The target is a PTS EIIA type-2 domain-containing protein from a Poribacteria bacterium.

Target sequence: MNLSEALMAGGIKELSSSEKYGAINELIELADQKGLLNDKAKFKEAVVNRERQQSTGLENGVAVPHALSEGVREVFACLGISKDGVEFQTLDGKPAKLIFLIGAPPAMNTDYLSVLSKVARMFIRPEMRRKVLEAPSPEDVMRIIKEEELRMSGGVLFR

Starting nanobody, numbered sequentially along the chain: QVQLVESGGGLVQTGGSLRLSCAASGRTPIIRAMGWFRQAPGKEREFVSSIDWSDGSTFYANSVKGRFTISRDNAKNTVYLQMNSLKAEDTAVYYCAASFFGKVGYDSPIMYFYWGQGTQVTVSS

Backbone model:
Amino acid sequence: MNLSEALMAGGIKELSSSEKYGAINELIELADQKGLLNDKAKFKEAVVNRERQQSTGLENGVAVPHALSEGVREVFACLGISKDGVEFQTLDGKPAKLIFLIGAPPAMNTDYLSVLSKVARMFIRPEMRRKVLEAPSPEDVMRIIKEEELRMSGGVLFR
Amino acid sequence: QVQLVESGGGLVQTGGSLRLSCAASGRTPIIRAMGWFRQAPGKEREFVSSIDWSDGSTFYANSVKGRFTISRDNAKNTVYLQMNSLKAEDTAVYYCAASFFGKVGYDSPIMYFYWGQGTQVTVSS
């Protein structure tokens, strides 16, 4: 499953919170508004429990809060963008600016892992982080992601 | 930014033992799990064993349970694979790998983002 397909389900928004659990809650509310959750409280508990075990804040302004939960109807990703950053206890101590909430029902574990892996592989690249942060709209963010997916599947790395 | 260096491979007779080591260097605080995969000629890379960095949980492929033991050095960013009762079927290139995601997808190569160059293990009769 491609990242763009998961993002079509969940959506992209600008975050207003500056702290970790506020930002996570904003993205859970977005998923709920999209009809992706059959039990919002169960999914929130799973995400919060996972995050408490070890922060999903990576380096260079990326965070990937995630959970498998029976409270989720289908695989999804929600992207929260914060230009000022969210305190996320990241590995390098910097605020997170791109926060990907990823959820799935346990039966869709293969697609869930695929989406998680693709977020990390794509956003390790500084150019992708910059392009998405500078994008003027969610529609442009989606275009940038889709273009990179095509490049990765048809580029030198795969042929 | 994470470099993995394997050692300890070689030629050994059936029933013998080897100990593989993998040292991680660079930006090692990003590591949440480390594991071992192997690839025999003409076969796909397969999961052997992994260890979660936070709580020390260990996982094994069924083909190696009871014969192989994964461990870590608490003071170092190093994992070991103790391989006992070796069989011809264990002949492969063994790869060390590291992940940011801990236990999630511990047996799936797509969840591992840093790989060593591999070390050859050859088991002969």

All structures and binding effects here were computed rather than measured, and would need experiments to confirm them.

The first design made three changes to the nanobody: I30R, S54I and F100V. I30 in CDR1 had rested against the target's E59, S54 in CDR2 had grazed its Q54, and F100 in CDR3 had lain against its A120 and I124. If I had to sum up the prediction in a word, it'd be better. R30 formed a salt bridge with target E59, I54 still only brushed Q54, and the smaller V100 lightly touched target L58 and A120. The charge pairing may have helped, though no change was tested alone. This became the current lead.

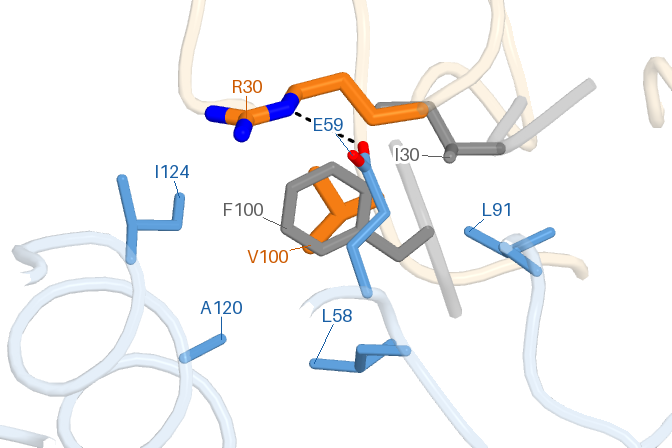
I30R and F100V near target L58, E59, A120 and I124, with old side chains in gray, new ones in orange and target residues in blue. Each close-up shows one of several predicted models, with close polar atoms joined by dashes; the text goes by what most predictions agree on, which may be fewer bonds.

Next came I110D and F113Y, both in CDR3. I110 had leaned on the target's S114 and S117, with backbone hydrogen bonds to S117 and R121, while F113 had covered target A120, R121 and I124. With these introduced, predicted affinity fell sharply. The binder could not be placed with confidence. Burying a charged aspartate where isoleucine had been was plausibly costly, although the tyrosine's added hydroxyl may share the blame.

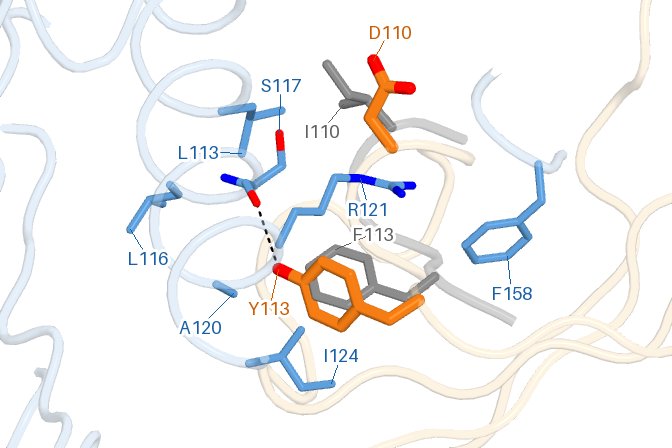
F113Y and I110D beside target S117, A120, R121 and I124.

R30T, F113L and Y114W replaced the arginine paired with target E59, the ring over target A120, R121 and I124, and a CDR3 tyrosine that just reached I124. Carrying these changes, the modelled complex appeared more stable than the current lead. T30 hydrogen-bonded to target E59 through both backbone and side chain, and touched target L91. The new leucine kept A120 and R121, while W114 settled against I124. The broad indole may have taken over nonpolar surface that the leucine gave up. All three changes were carried forward.

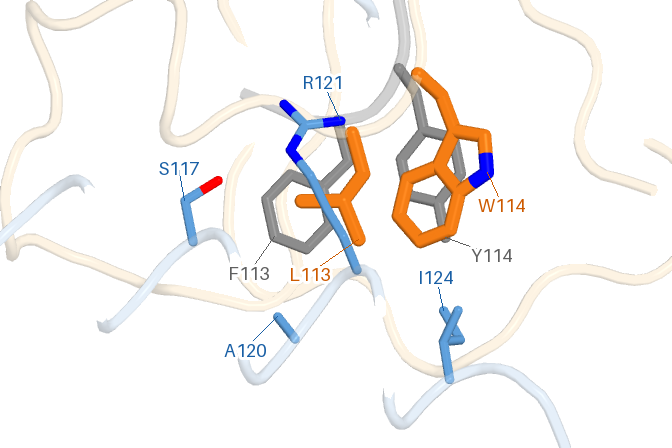
F113L and Y114W with target S117, A120, R121 and I124.

The next pair was R32K and P109E. R32 in CDR1 had hydrogen-bonded to the target's Q54 and S55 backbone and rested on its L91, while P109 in CDR3 had skimmed target R121. All told, this variant was predicted to bind more strongly, and it became the current lead. K32 gave up Q54 but bonded to the backbones of target S55 and G57, perhaps because its compact amine suited the loop's carbonyls. E109 hardly touched R121, so any charge attraction was probably loose. Elsewhere, V100 gained contact with target L58, and I110 with target L113.

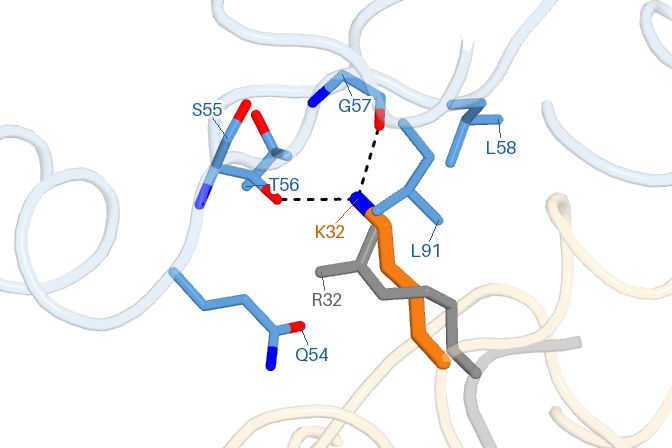
R32K among target Q54, S55, G57 and L91.

T30Y, K32H and M111F followed. In the current lead, T30 sat against target E59, K32 held the target's S55 and G57 backbone, and M111 in CDR3 lay on target L113 and L116. With these changes, the modelled complex seemed far more loosely bound. No reliable pose emerged. Histidine may have been too short to replace lysine, and either of the other rigid rings could have fitted poorly.

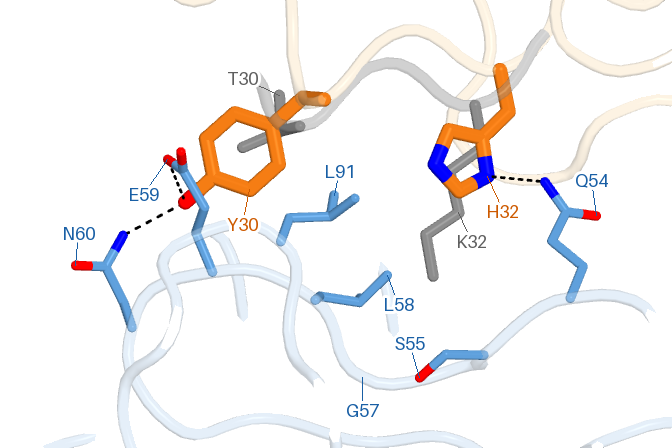
K32H and T30Y near target S55, G57, E59 and L91.

Another design combined D52E, I54V and Y112R. In CDR2, D52 had brushed target Q54 and I54 had pressed against it, while the binder's Y112 in CDR3 had hydrogen-bonded to target R121 through its backbone. If these changes were made, binding would be expected to suffer badly. The bound arrangement was uncertain. A backbone bond needs no particular side chain, but an arginine near R121 might have caused repulsion or disturbed the shape of CDR3.

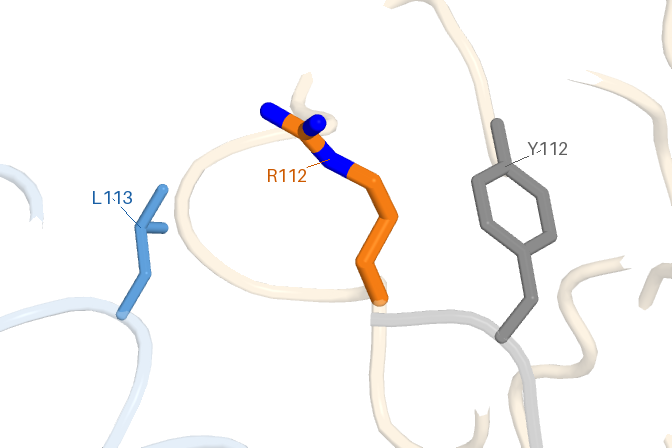
The binder's Y112R with the target's L113.

T30I, K32R and I54S restored three starting residues. The outgoing side chains had touched the target's E59, its S55 and G57 backbone and L91, and its Q54, respectively. In a word, the predicted effect was neutral, and the current lead stayed. I30 now met target I124, R32 reached the same backbone groups as lysine, and S54 hydrogen-bonded to Q54. This suggested that either long, positive side chain could serve at position 32.

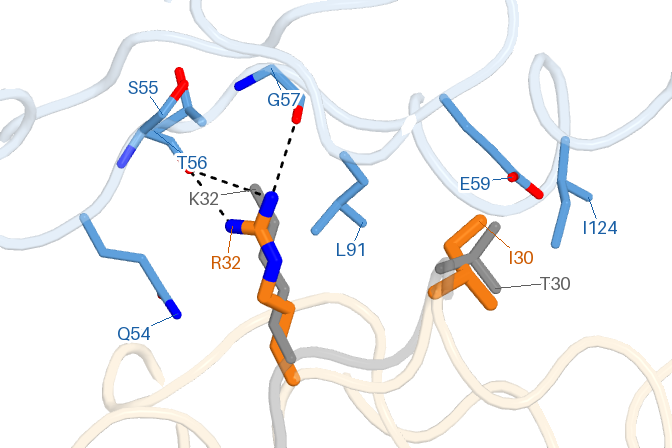
K32R and T30I with target S55, G57, E59 and I124.

Then came T30S, Y112R and L113K. The binder's T30 had touched target E59, its Y112 backbone had bonded to target R121, and its L113 had lain across target A120 and R121. With these introduced, computed affinity fell steeply. There was no trustworthy pose to inspect, but adding positive charges beside the target's R121, while removing a nonpolar leucine, was a likely cause.

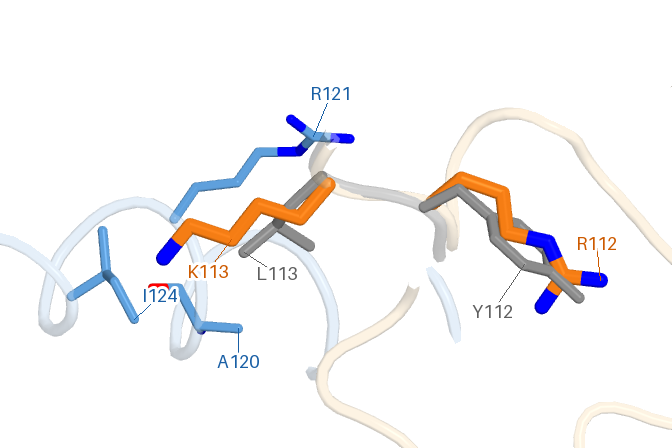
L113K and Y112R, laid onto the current lead's pose, near target A120, R121 and I124.

T30Y, D52E and V104I changed one residue in each CDR. T30 had rested on target E59, D52 had grazed target Q54, and V104 had sat against target H66. Carrying this set, the complex appeared much less stable than the current lead in the prediction. Y30 gained a hydrogen bond to target N60 and E52 to Q54, while I104 shifted onto the target's Y112 and L113. However, K32 lost its bond to target G57, and M111 lost target L116. The new contacts apparently did not repay the ones displaced.

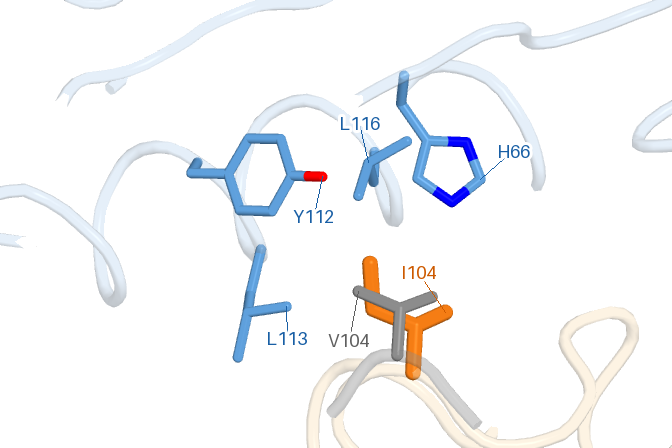
V104I among the target's H66, Y112, L113 and L116.

The following design carried T30K, V100L and E109I. T30 had contacted target E59, V100 had nestled against target L58, and E109 had only skimmed target R121. All told, the variant was predicted to bind far more weakly. Its placement was too uncertain for contacts to explain why. Leucine might have fitted poorly beside L58, or gaining a lysine while losing a glutamate might have left the binder too positive.

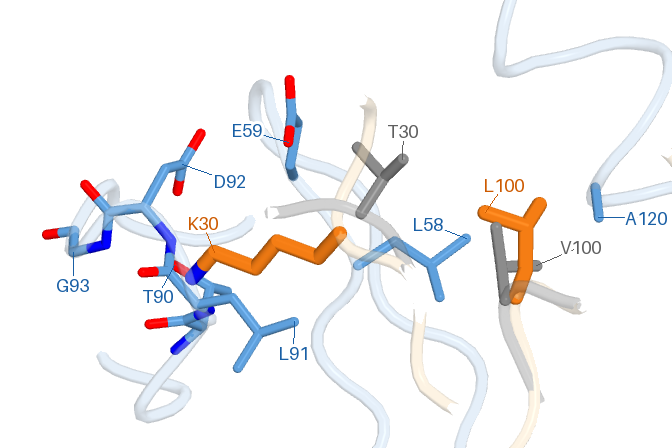
V100L and T30K, laid onto the current lead's pose, near target L58, E59, L91 and A120.

P29F, L113F and W114Y came next. P29 in CDR1 had lightly touched target E59 and L91, the binder's L113 had covered target A120 and R121, and W114 had leaned on target I124. With these changes, the modelled complex seemed about as tightly bound, so the current lead was kept. F29 stayed peripheral, F113 kept leucine's partners, and Y114 scarcely reached I124. New contacts from G102 and K103 to target R50 may have offset lost packing on target L58 and L116.

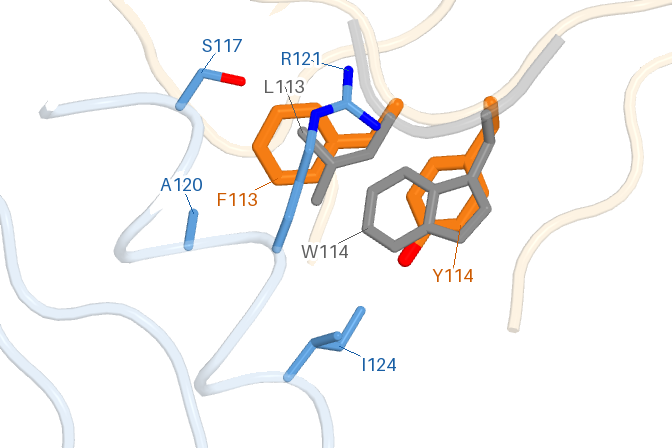
L113F and W114Y beside target S117, A120, R121 and I124.

K32F and I110L altered both sides of the interface. K32 had bonded to the target's S55 and G57 backbone, and I110 had fitted against the target's helix at L113 and S114. If this pair were made, binding would be severely compromised, according to the prediction. F32 touched target L58 and L91, but its ring could not donate lysine's hydrogen bonds. L110 kept its backbone bonds yet lost the side-chain packing, and V100 slipped off L58. Either change could have accounted for the drop.

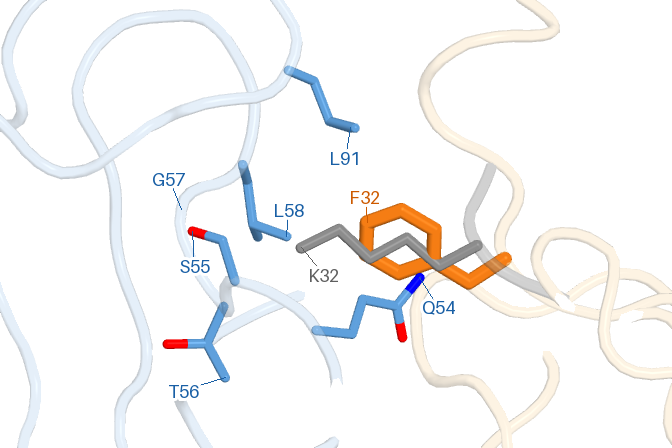
K32F with target S55, G57, L58 and L91.

T30L, K32R and L113R replaced the residues touching the target's E59, its S55 and G57 backbone, and its A120 and R121. Summed up briefly, the prediction was much worse. L30 and R32 preserved their predecessors' contacts, but R113 put a positive charge close to target R121. I110 also lost its backbone bond to target S117, and W114 came away from target I124. Since arginine at 32 had been tolerated earlier, repulsion at position 113 was the likeliest explanation.

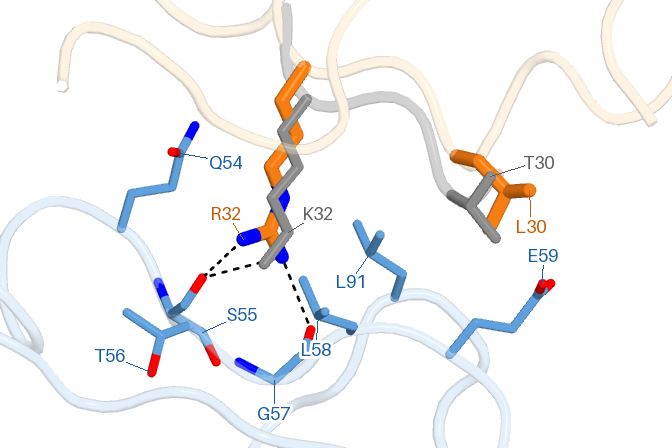
K32R and T30L near target S55, G57, E59 and L91.

F101W, G102A and L113Y each enlarged a CDR3 residue. F101 had lain on target L116 and A120, G102 had brushed target Q54, and the binder's L113 had met target A120 and R121. With these introduced, predicted affinity dropped a long way. No dependable pose was found. The larger rings may have crowded the target's helix, or alanine may have restricted a turn that needed glycine's flexibility.

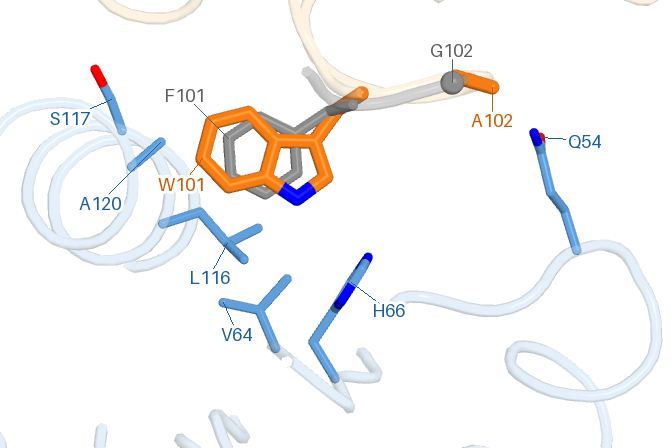
F101W and G102A among target Q54, H66, L116 and A120.

Another combination was D52V, I54M and L113W. D52 and I54 had both faced target Q54, the former only lightly, and the binder's L113 had rested on target A120 and R121. Carrying these changes, the computed complex appeared far less stable than the current lead. V52 made no lasting contact, M54 kept Q54, and W113 extended to target I124. Meanwhile, K32 lost its bonds to target S55 and G57, and V100 left target L58. Added bulk may have tilted the binder away from that loop.

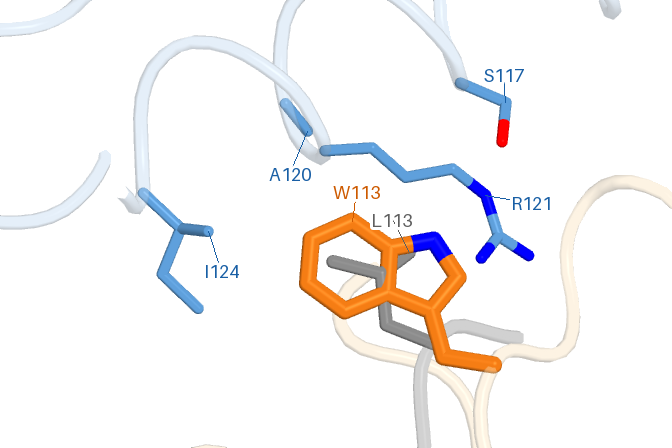
L113W against target S117, A120, R121 and I124.

F101Q, G105K and I110G all fell within CDR3. F101 had covered target L116 and A120, G105 had grazed target L113, and I110 had pressed on target L113 and S114. All told, this variant was expected to bind much more weakly. It could not be positioned reliably. Removing large hydrophobic side chains probably stripped away much of the grip on the helix, though the added lysine could also have contributed.

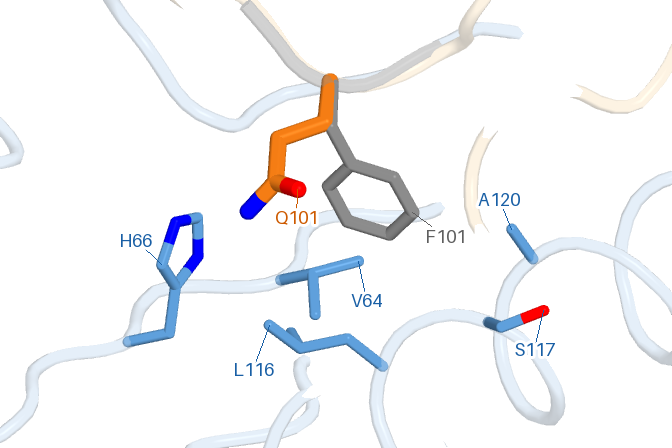
F101Q, laid onto the current lead's pose, near target V64, H66, L116 and A120.

The best design overall was the one completed by R32K and P109E. It differed from the start by I30T, R32K, S54I, F100V, P109E, F113L and Y114W, and it was predicted to bind far better, with a confidently modelled interface.

Final sequence: QVQLVESGGGLVQTGGSLRLSCAASGRTPTIKAMGWFRQAPGKEREFVSSIDWIDGSTFYANSVKGRFTISRDNAKNTVYLQMNSLKAEDTAVYYCAASVFGKVGYDSEIMYLWWGQGTQVTVSS

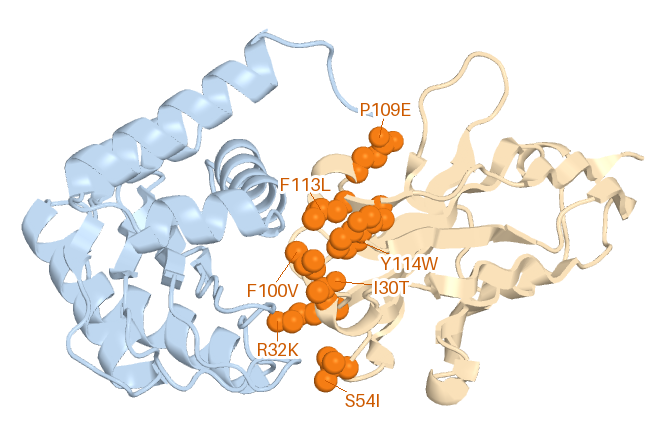
The whole final complex, with the target in pale blue, the binder in pale orange and side chains that differ from the start as orange spheres.

The predictions favored a binder that held both the target's Q54 to E59 loop and its Y112 to I124 helix. On the loop side, that meant R27 paired with target E59, a long hydrogen-bond donor (lysine or arginine) at binder position 32 for the S55 and G57 backbone, and a compact valine at 100 against target L58. Position 30 was more permissive, with threonine, isoleucine and arginine all appearing in competitive designs.

Along the helix, the favored side chains were hydrophobic: the binder's F101, I110 and M111 around target L113, L116 and A120, leucine or phenylalanine at binder position 113, and W114 on target I124. Nearby, V104 met target H66, and the backbones of binder residues 110 and 112 bonded to target R121.

The predictions disfavored designs with positive charge at binder positions 112 or 113, tyrosine or tryptophan at 113, a ring at 30 or 32, or replacements for D52, F101 or I110. Because changes always came in groups, these preferences were inferred from patterns across designs, and new contacts counted for little when they came at the expense of the hold on the target's loop.